# A nanobody against a bacterial cupin domain

## The starting interface

The starting design is a 125-residue nanobody that sits across strand and loop residues of a bacterial cupin domain-containing protein. All structures here are generated by a model, and the effects on binding are predicted from those interfaces rather than measured.

Target sequence: MIPIISAHSAKGAFFKVLATTEKSQVAVMTLEPGEDSGEGDIHTGDQVIYILEGEARVVVKDEEGIARKGDVTVIPAQSPHRIYNNVGATLFFLSFYSSPEY

Starting nanobody: QVQLVESGGGSVQAGGSLRLSCAASGQIRRILAMGWFRQAPGKEREGVAALLVGGDITYYADSVKGRFTVSLDNAKNTVYLQMNSLKPEDTALYYCAAGERFSRGELPESYVNYWGQGTQVTVSA

Here is the predicted structure of the unmutated complex.
């Protein structure tokens, strides 16, 4: 049985886990203008982020960059990070956790 | 700025059932986890059950597994604790808890940002 899950159906929720297996976890996050992912984010595994809509300011440790629709970024394990929406449109992105974080 | 209002506590005989409710209001958008703690007289507060608000991931203390079920009604922002097959040792003050963090498979007390006032559950032999 292959689960096929609509990520877009969860758009709007601050954070929604879509699927979890023994080794992988997929979630989405929606940040409205001026919101951010929250302080204190450090994960035991890697986090891969794929931007579905909008623009993200991605801060990892003391480095930062801008990711836009279609961009992928990888946040290595044990890396303090925070994702910001500093523009006037909704930011919607998918995260993969290798291994499950939540 | 988050308010948690518990209800459903009371007295019941061993083997009985109770259902606790906790309605959340205020700035709840960033709440990732909700759950229940309890404190019996003379004991430390302990985690009972918790869930990830945005997923089907739950945690239960070993002492309540198979007897208690935590669930969430997203439309009402209300978490429930269905307590079946109650035992006298389940007697405690039960607290609703909410946190902006969730550790895989649990809600540690250190992650709790907001507490309810507690509702008493008394189970007589």
């Amino acid at each position: 049985m292959i689960p096929i899950i609509s990520a877009h159906s969860a758009k709007g929720a601050f954070f929604k886990v879509l699927a979890t297996t023994e080794k992988s976890q997929v979630a989405v996050m929606t940040l409205e203008p001026g919101e951010d992912s929250g302080e204190g984010d450090i994960h035991t595994g890697d986090q891969v982020i794929y931007i579905l809509e909008g623009e993200a300011r991605v801060v990892v440790k003391d480095e930062e960059g801008i990711a836009r629709k279609g961009d992928v970024t990888v946040i290595p394990a044990q890396s303090p990070h925070r994702i910001y929406n500093n523009v006037g449109a909704t930011l919607f992105f998918l995260s993969f956790y290798s291994s499950p974080e939540y | 700025q988050v308010q948690l209002v518990e209800s459903g506590g009371g007295s019941v005989q061993a083997g009985g059932s109770l259902r606790l409710s906790c309605a959340a209001s205020g700035q709840i958008r960033r709440i990732l986890a909700m759950g229940w703690f309890r404190q019996a007289p003379g004991k430390e507060r302990e985690g009972v059950a918790a869930l990830l608000v945005g997923g089907d991931i739950t945690y239960y203390a070993d002492s309540v597994k198979g007897r208690f079920t935590v669930s969430l009604d997203n439309a009402k922002n209300t978490v429930y604790l269905q307590m079946n097959s109650l035992k006298p040792e389940d007697t405690a003050l039960y607290y609703c808890a909410a946190g902006e963090r969730f550790s895989r498979g649990e809600l540690p007390e250190s992650y709790v940002n907001y507490w309810g006032q507690g509702t008493q559950v008394t189970v007589s032999a």

Numbering is sequential along each chain and follows no antibody scheme. In CDR1, R29 and R30 lie against target F14 and form salt bridges with target E35 and D36, respectively, while L32 meets target F15. In CDR2, L52 and G54 engage the target strand at V17. CDR2 residue I57 and CDR3 residue R104 reach the target's C-terminal tail, which ends at Y102.

Each candidate is made from the parent, the best design so far, and its substitutions are carried forward only if it improves on that parent.

## The acidic loop and the V17 strand

Combining R30->N in CDR1 with G55->Q in CDR2 makes predicted binding much weaker. R30 pairs with target D36, whereas G55 only grazes target V17. Losing the charge may matter, but the candidate cannot be placed reliably, and neither substitution can be blamed alone.

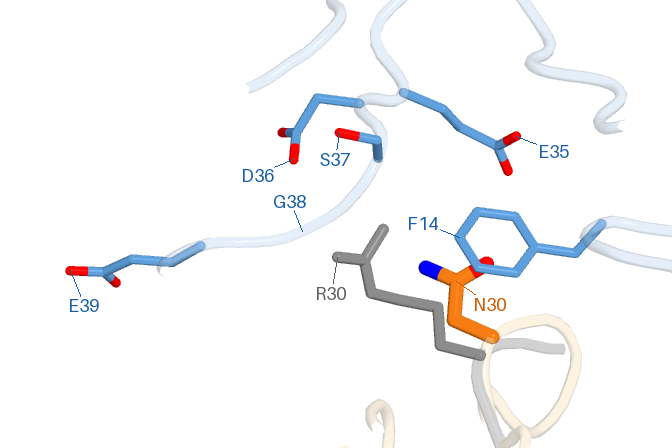
R30->N is shown near target F14, E35 and D36, with the old side chain gray, the new one orange and target residues blue. These views use one predicted model apiece and draw its polar contacts as dashes; the text counts only contacts that most of the models share.

With G54->R in CDR2, computed binding goes down sharply. Glycine makes a backbone hydrogen bond with target V17, and the arginine variant has no dependable pose. A long, positive side chain may be unwelcome beside target K16.

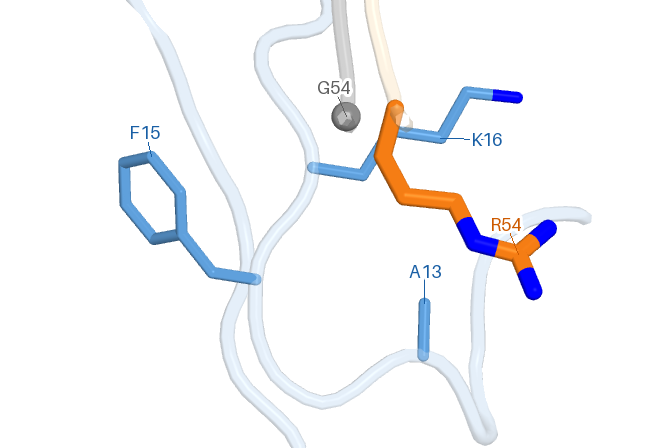
G54->R is shown with target A13, F15 and K16.

Predicted affinity is lower for R30->P in CDR1. Proline cannot reproduce arginine's salt bridge to target D36 and may also constrain the loop, although its placement is uncertain.

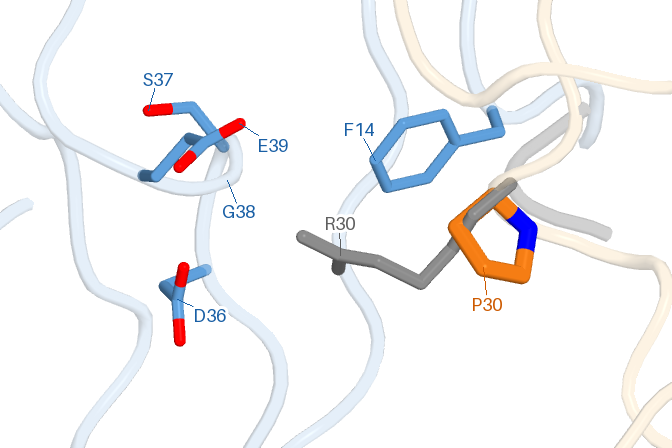
R30->P appears beside target F14 and D36.

G54->Q in CDR2 leaves predicted binding about the same, so the parent stays. Glutamine keeps the backbone bond to target V17 and adds packing against target A13 and K16, while binder R104 loses its packing against target E101. The position evidently has room for a side chain.

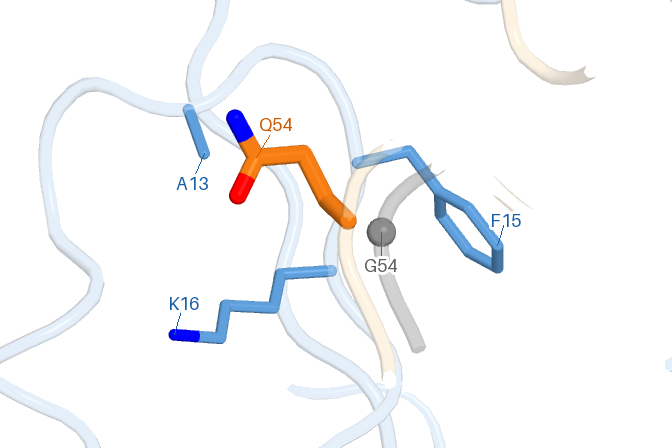
Target A13, F15 and K16 surround G54->Q.

## The tail, the aromatic residues and their neighbours

The modelled interaction gets weaker when R30->H in CDR1 accompanies R104->V in CDR3. In the parent, these arginines engage target F14 and D36 on one side and target P100, E101 and Y102 on the other. Shorter, largely neutral replacements could weaken either patch, but no reliable structure shows which.

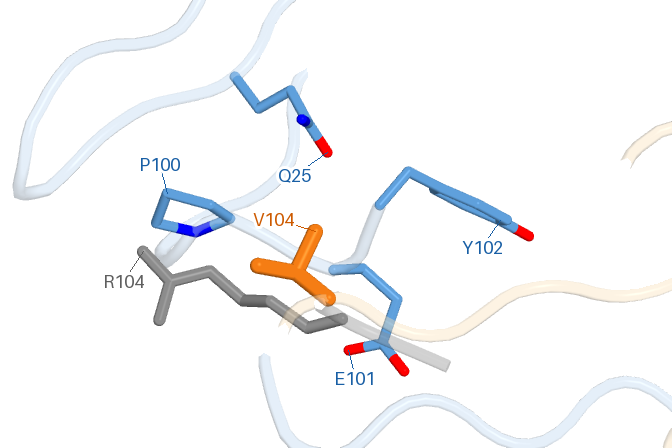
R104->V is shown with target P100, E101 and Y102.

The modelled interaction gets stronger when L32->I in CDR1 accompanies S103->R in CDR3, and this candidate becomes the parent. The hydrophobic contact at position 32 moves from target F15 to F14. Serine has no steady partner, whereas R103 forms a salt bridge with target E101. Both changes make chemical sense, and their contributions cannot be separated.

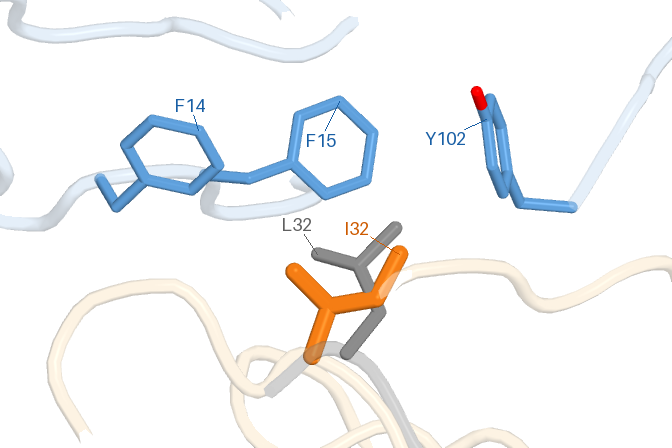
L32->I appears among target F14, F15 and Y102.

G54->P in CDR2 lowers predicted affinity. Proline rests against target K16, but the backbone bond to target V17 disappears, plausibly because proline lacks an amide hydrogen and restricts the backbone. Binder L52 and I57 also lose packing, and a new hydrogen bond from binder Y59 to the target Y102 backbone does not appear to compensate.

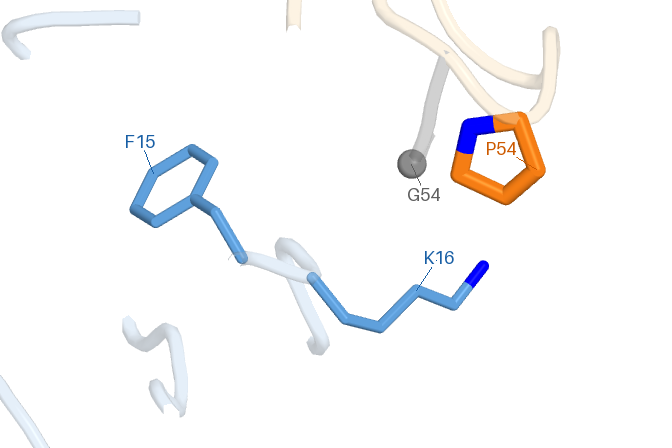
G54->P is shown beside target F15 and K16.

For G54->Y at the same position, predicted binding is much weaker. No trustworthy pose shows whether the bond to target V17 survives. Since glutamine fits here, the rigid bulk of the ring is a possible cause.

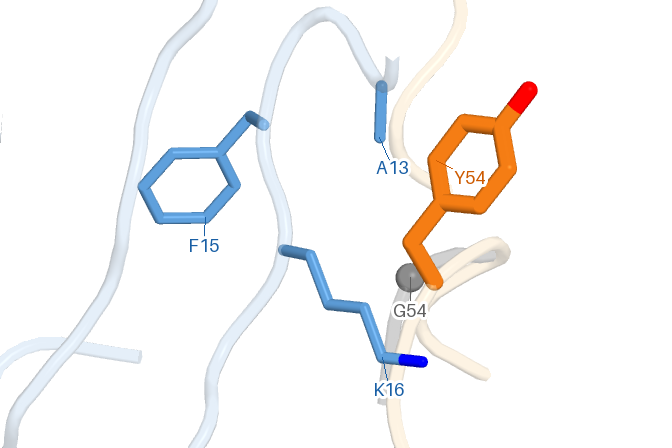
Target A13, F15 and K16 are drawn around G54->Y.

Computed binding goes down with I57->K in CDR2. Isoleucine lies against target V17 and Y102, while lysine only brushes Y102. Binder L52 and F102 also lose packing, and R103 loses its salt bridge, suggesting that a long, charged side chain unsettles the hold on the tail.

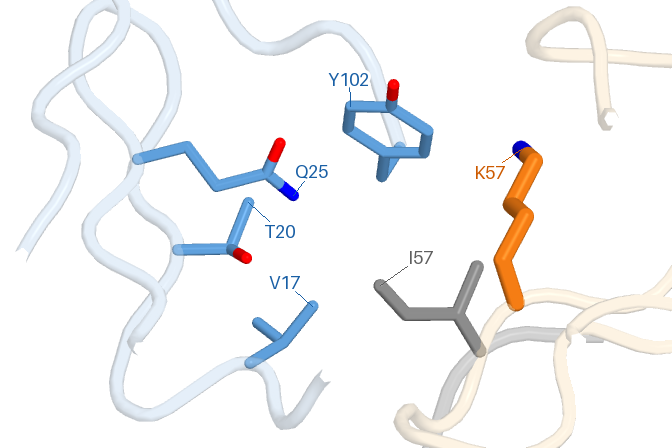
I57->K is shown near target V17, T20 and Y102.

R29->S in CDR1 makes the modelled interaction far weaker. The arginine hydrogen-bonds to the backbones of target G12 and T30, lies against target F14 and pairs with target E35. Serine has neither the reach nor the charge for this network, and the complex is no longer well defined.

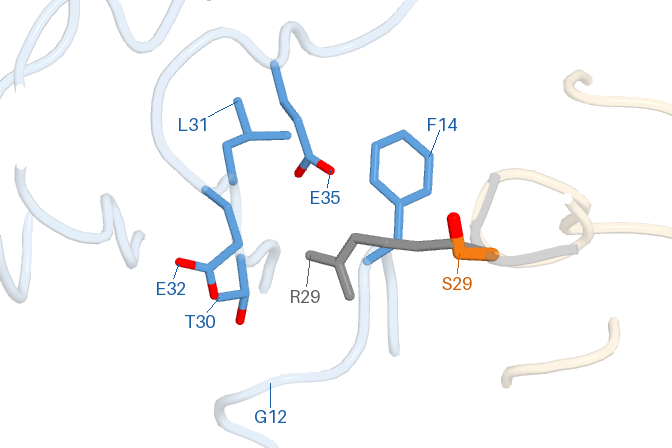
R29->S appears with target G12, F14, T30 and E35.

Together, I32->F in CDR1 and L52->V in CDR2 give lower predicted affinity. The nanobody shifts: both new side chains meet target F15 and Y102, giving up target F14 and V17, respectively. Binder D56 gains contacts with target V17, T20 and Y102, but binder I57 and F102 lose packing and the R103 salt bridge breaks. The rearrangement seems to cost more than it returns.

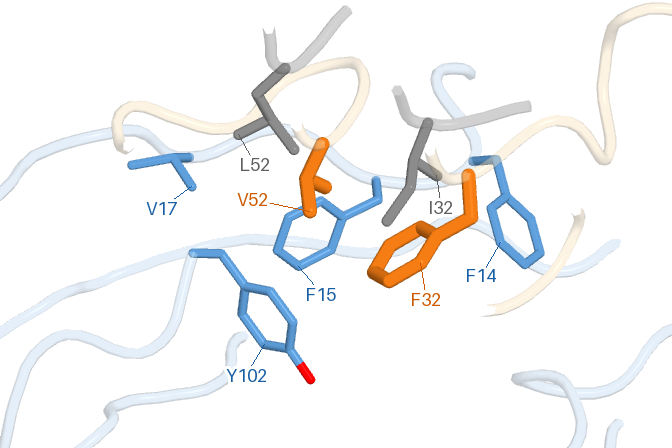
I32->F and L52->V are shown with target F14, F15, V17 and Y102.

Predicted binding is far weaker with R29->M in CDR1, and no convincing pose emerges. Methionine retains much of arginine's length but cannot supply its hydrogen bonds or its salt bridge to target E35, so packing alone is probably insufficient here.

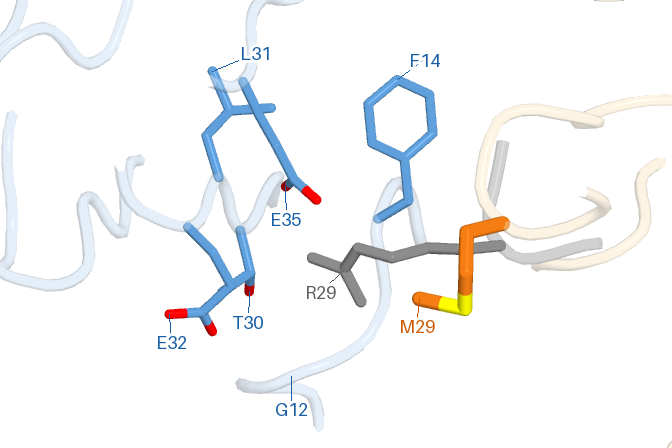
Target G12, F14, T30 and E35 surround R29->M.

When R30->E in CDR1 is paired with R101->S in CDR3, computed binding goes down. Glutamate still touches target F14, but loses the bonds to target D36 and brings a negative charge near target E35. Binder position 101 gives up only a glancing contact with target G40, and I57 leaves target V17. Repulsion is a plausible cause, though it is not isolated.

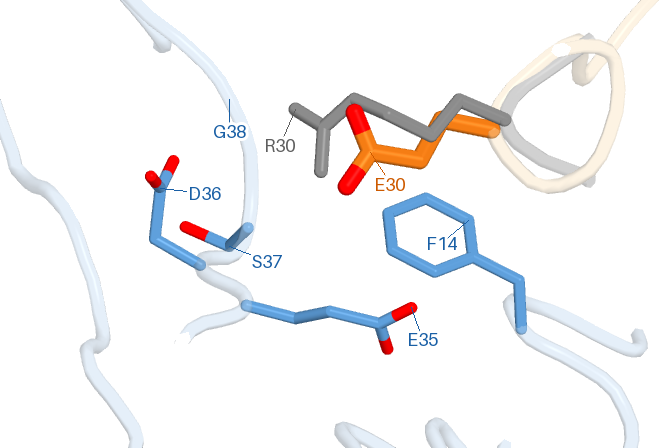
R30->E is shown beside target F14, E35 and D36.

I32->A in CDR1 lowers predicted affinity greatly. A methyl group is probably too small to replace isoleucine against target F14, although the candidate's position on the target is unresolved.

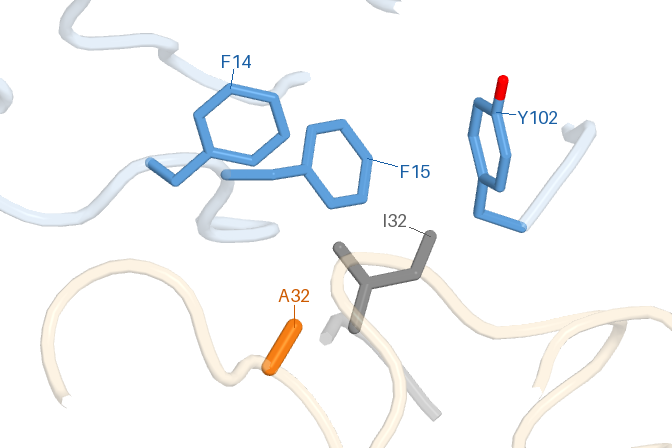
I32->A appears among target F14, F15 and Y102.

G54->D in CDR2 raises predicted affinity and is carried forward. Aspartate preserves the backbone bond to target V17 and settles against target K16, while binder L52 loses contact with target F15. Neutral glutamine made little difference in the earlier parent and arginine was strongly disfavored, which suggests attraction to the lysine, although no salt bridge is modelled.

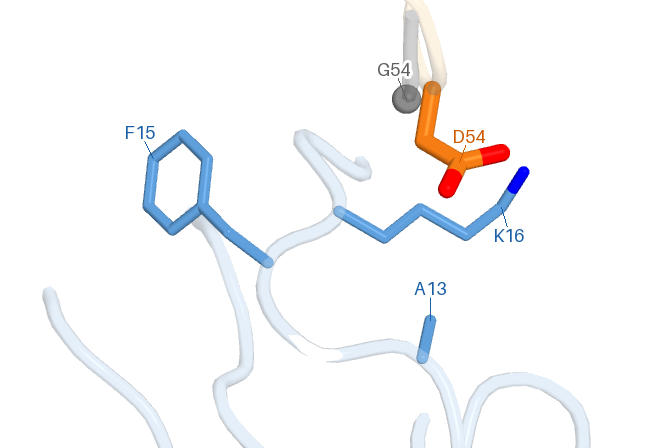
G54->D is shown with target A13, F15 and K16.

Repeated in this new parent, R29->S again makes predicted binding much weaker. The pose is once more uncertain, and the gain in CDR2 apparently cannot replace the CDR1 network around target E35.

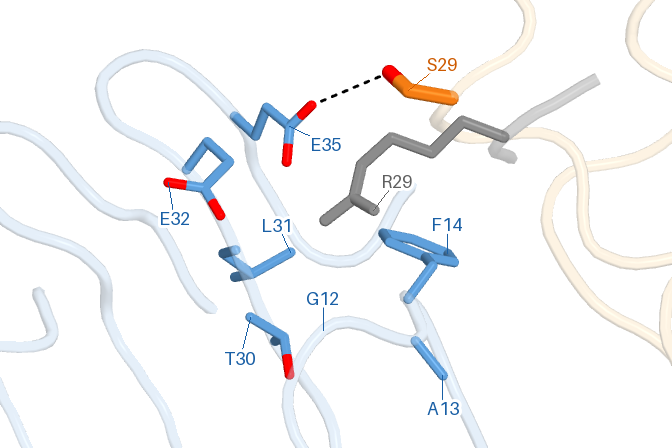
R29->S is drawn near target G12, F14, T30 and E35.

## Around target E101 and Y102

Computed binding falls steeply with R104->I in CDR3. Isoleucine keeps the backbone bond to target E101 and still lies against target Y102. However, it loses arginine's packing against target P100 and E101 and its hydrogen bond to the Y102 backbone. The salt bridge from binder R103 also disappears, so R104 may help position its neighbour.

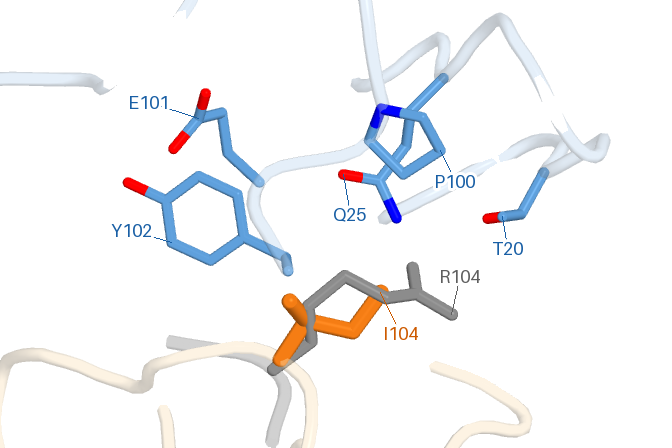
R104->I appears beside target P100, E101 and Y102.

Computed binding goes up with I57->S in CDR2, which joins the parent. Packing against target Y102 gives way to a hydrogen bond with its backbone, and binder I32 gains contact with the same tyrosine. Unlike lysine, a small polar residue may secure the tail while leaving it room to settle.

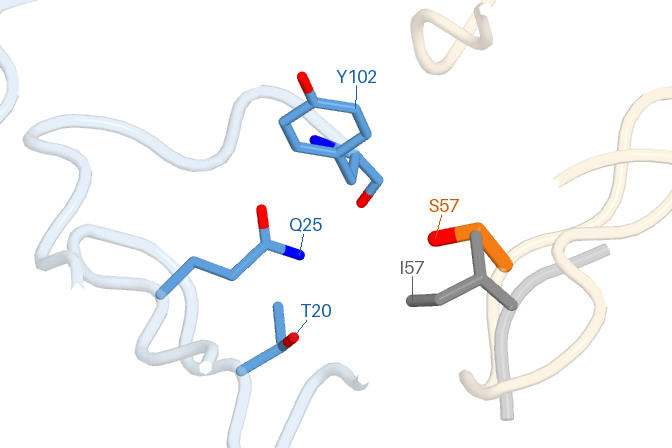
I57->S is shown with target T20, Q25 and Y102.

The CDR3 pair R101->Q and F102->M makes the modelled interaction much weaker. Binder position 101 remains marginal near target E39, while methionine only skims target Y102, where phenylalanine sat closely. Binder R103 loses both its hydrogen bond to the target I42 backbone and its salt bridge. The aromatic ring may support this loop, but neither substitution is tested alone.

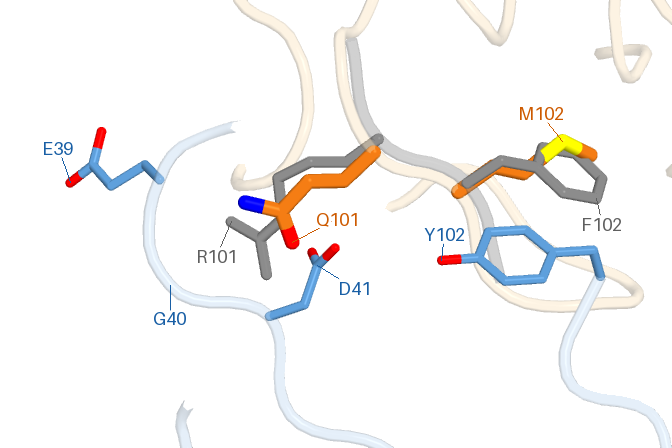
R101->Q and F102->M appear with target E39, G40, D41 and Y102.

## What the target wants from a binder

The best design carries L32->I, G54->D, I57->S and S103->R, and its predicted affinity is far higher than that of the starting design, with a confidently modelled interface.

Final nanobody: QVQLVESGGGSVQAGGSLRLSCAASGQIRRIIAMGWFRQAPGKEREGVAALLVDGDSTYYADSVKGRFTVSLDNAKNTVYLQMNSLKPEDTALYYCAAGERFRRGELPESYVNYWGQGTQVTVSA

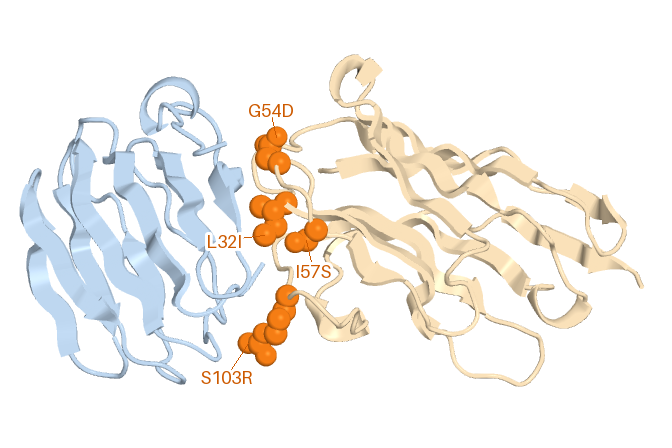
The final complex shows the target in pale blue, the binder in pale orange and the substituted side chains as orange spheres.

In CDR1, the predictions favor arginine at 29 to engage target G12, T30 and E35, and arginine at 30 beside target F14 and D36, where the final model retains a hydrogen bond but not the original salt bridge. Position 32 suits a medium-sized hydrophobic residue, with isoleucine reaching target F14, F15 and Y102.

In CDR2, they favor leucine at 52 against target V17 and Y102, aspartate at 54 beside target K16 with the backbone bond to V17 intact, and a small hydrogen-bonding residue at 57. In CDR3, they favor an aromatic F102 followed by R103 and R104, which together hold the target's tail. The preferences at binder positions 52, 102 and 103 rest on paired substitutions and are less certain.

The predictions argue against replacing the arginines at 29, 30 or 104, shrinking position 32 to alanine, placing arginine, tyrosine or proline at 54, or putting lysine at 57. Several candidates with weaker predicted binding lose the bridge from binder R103 to target E101 without altering either residue, so a substitution is best judged by its effects across the whole interface.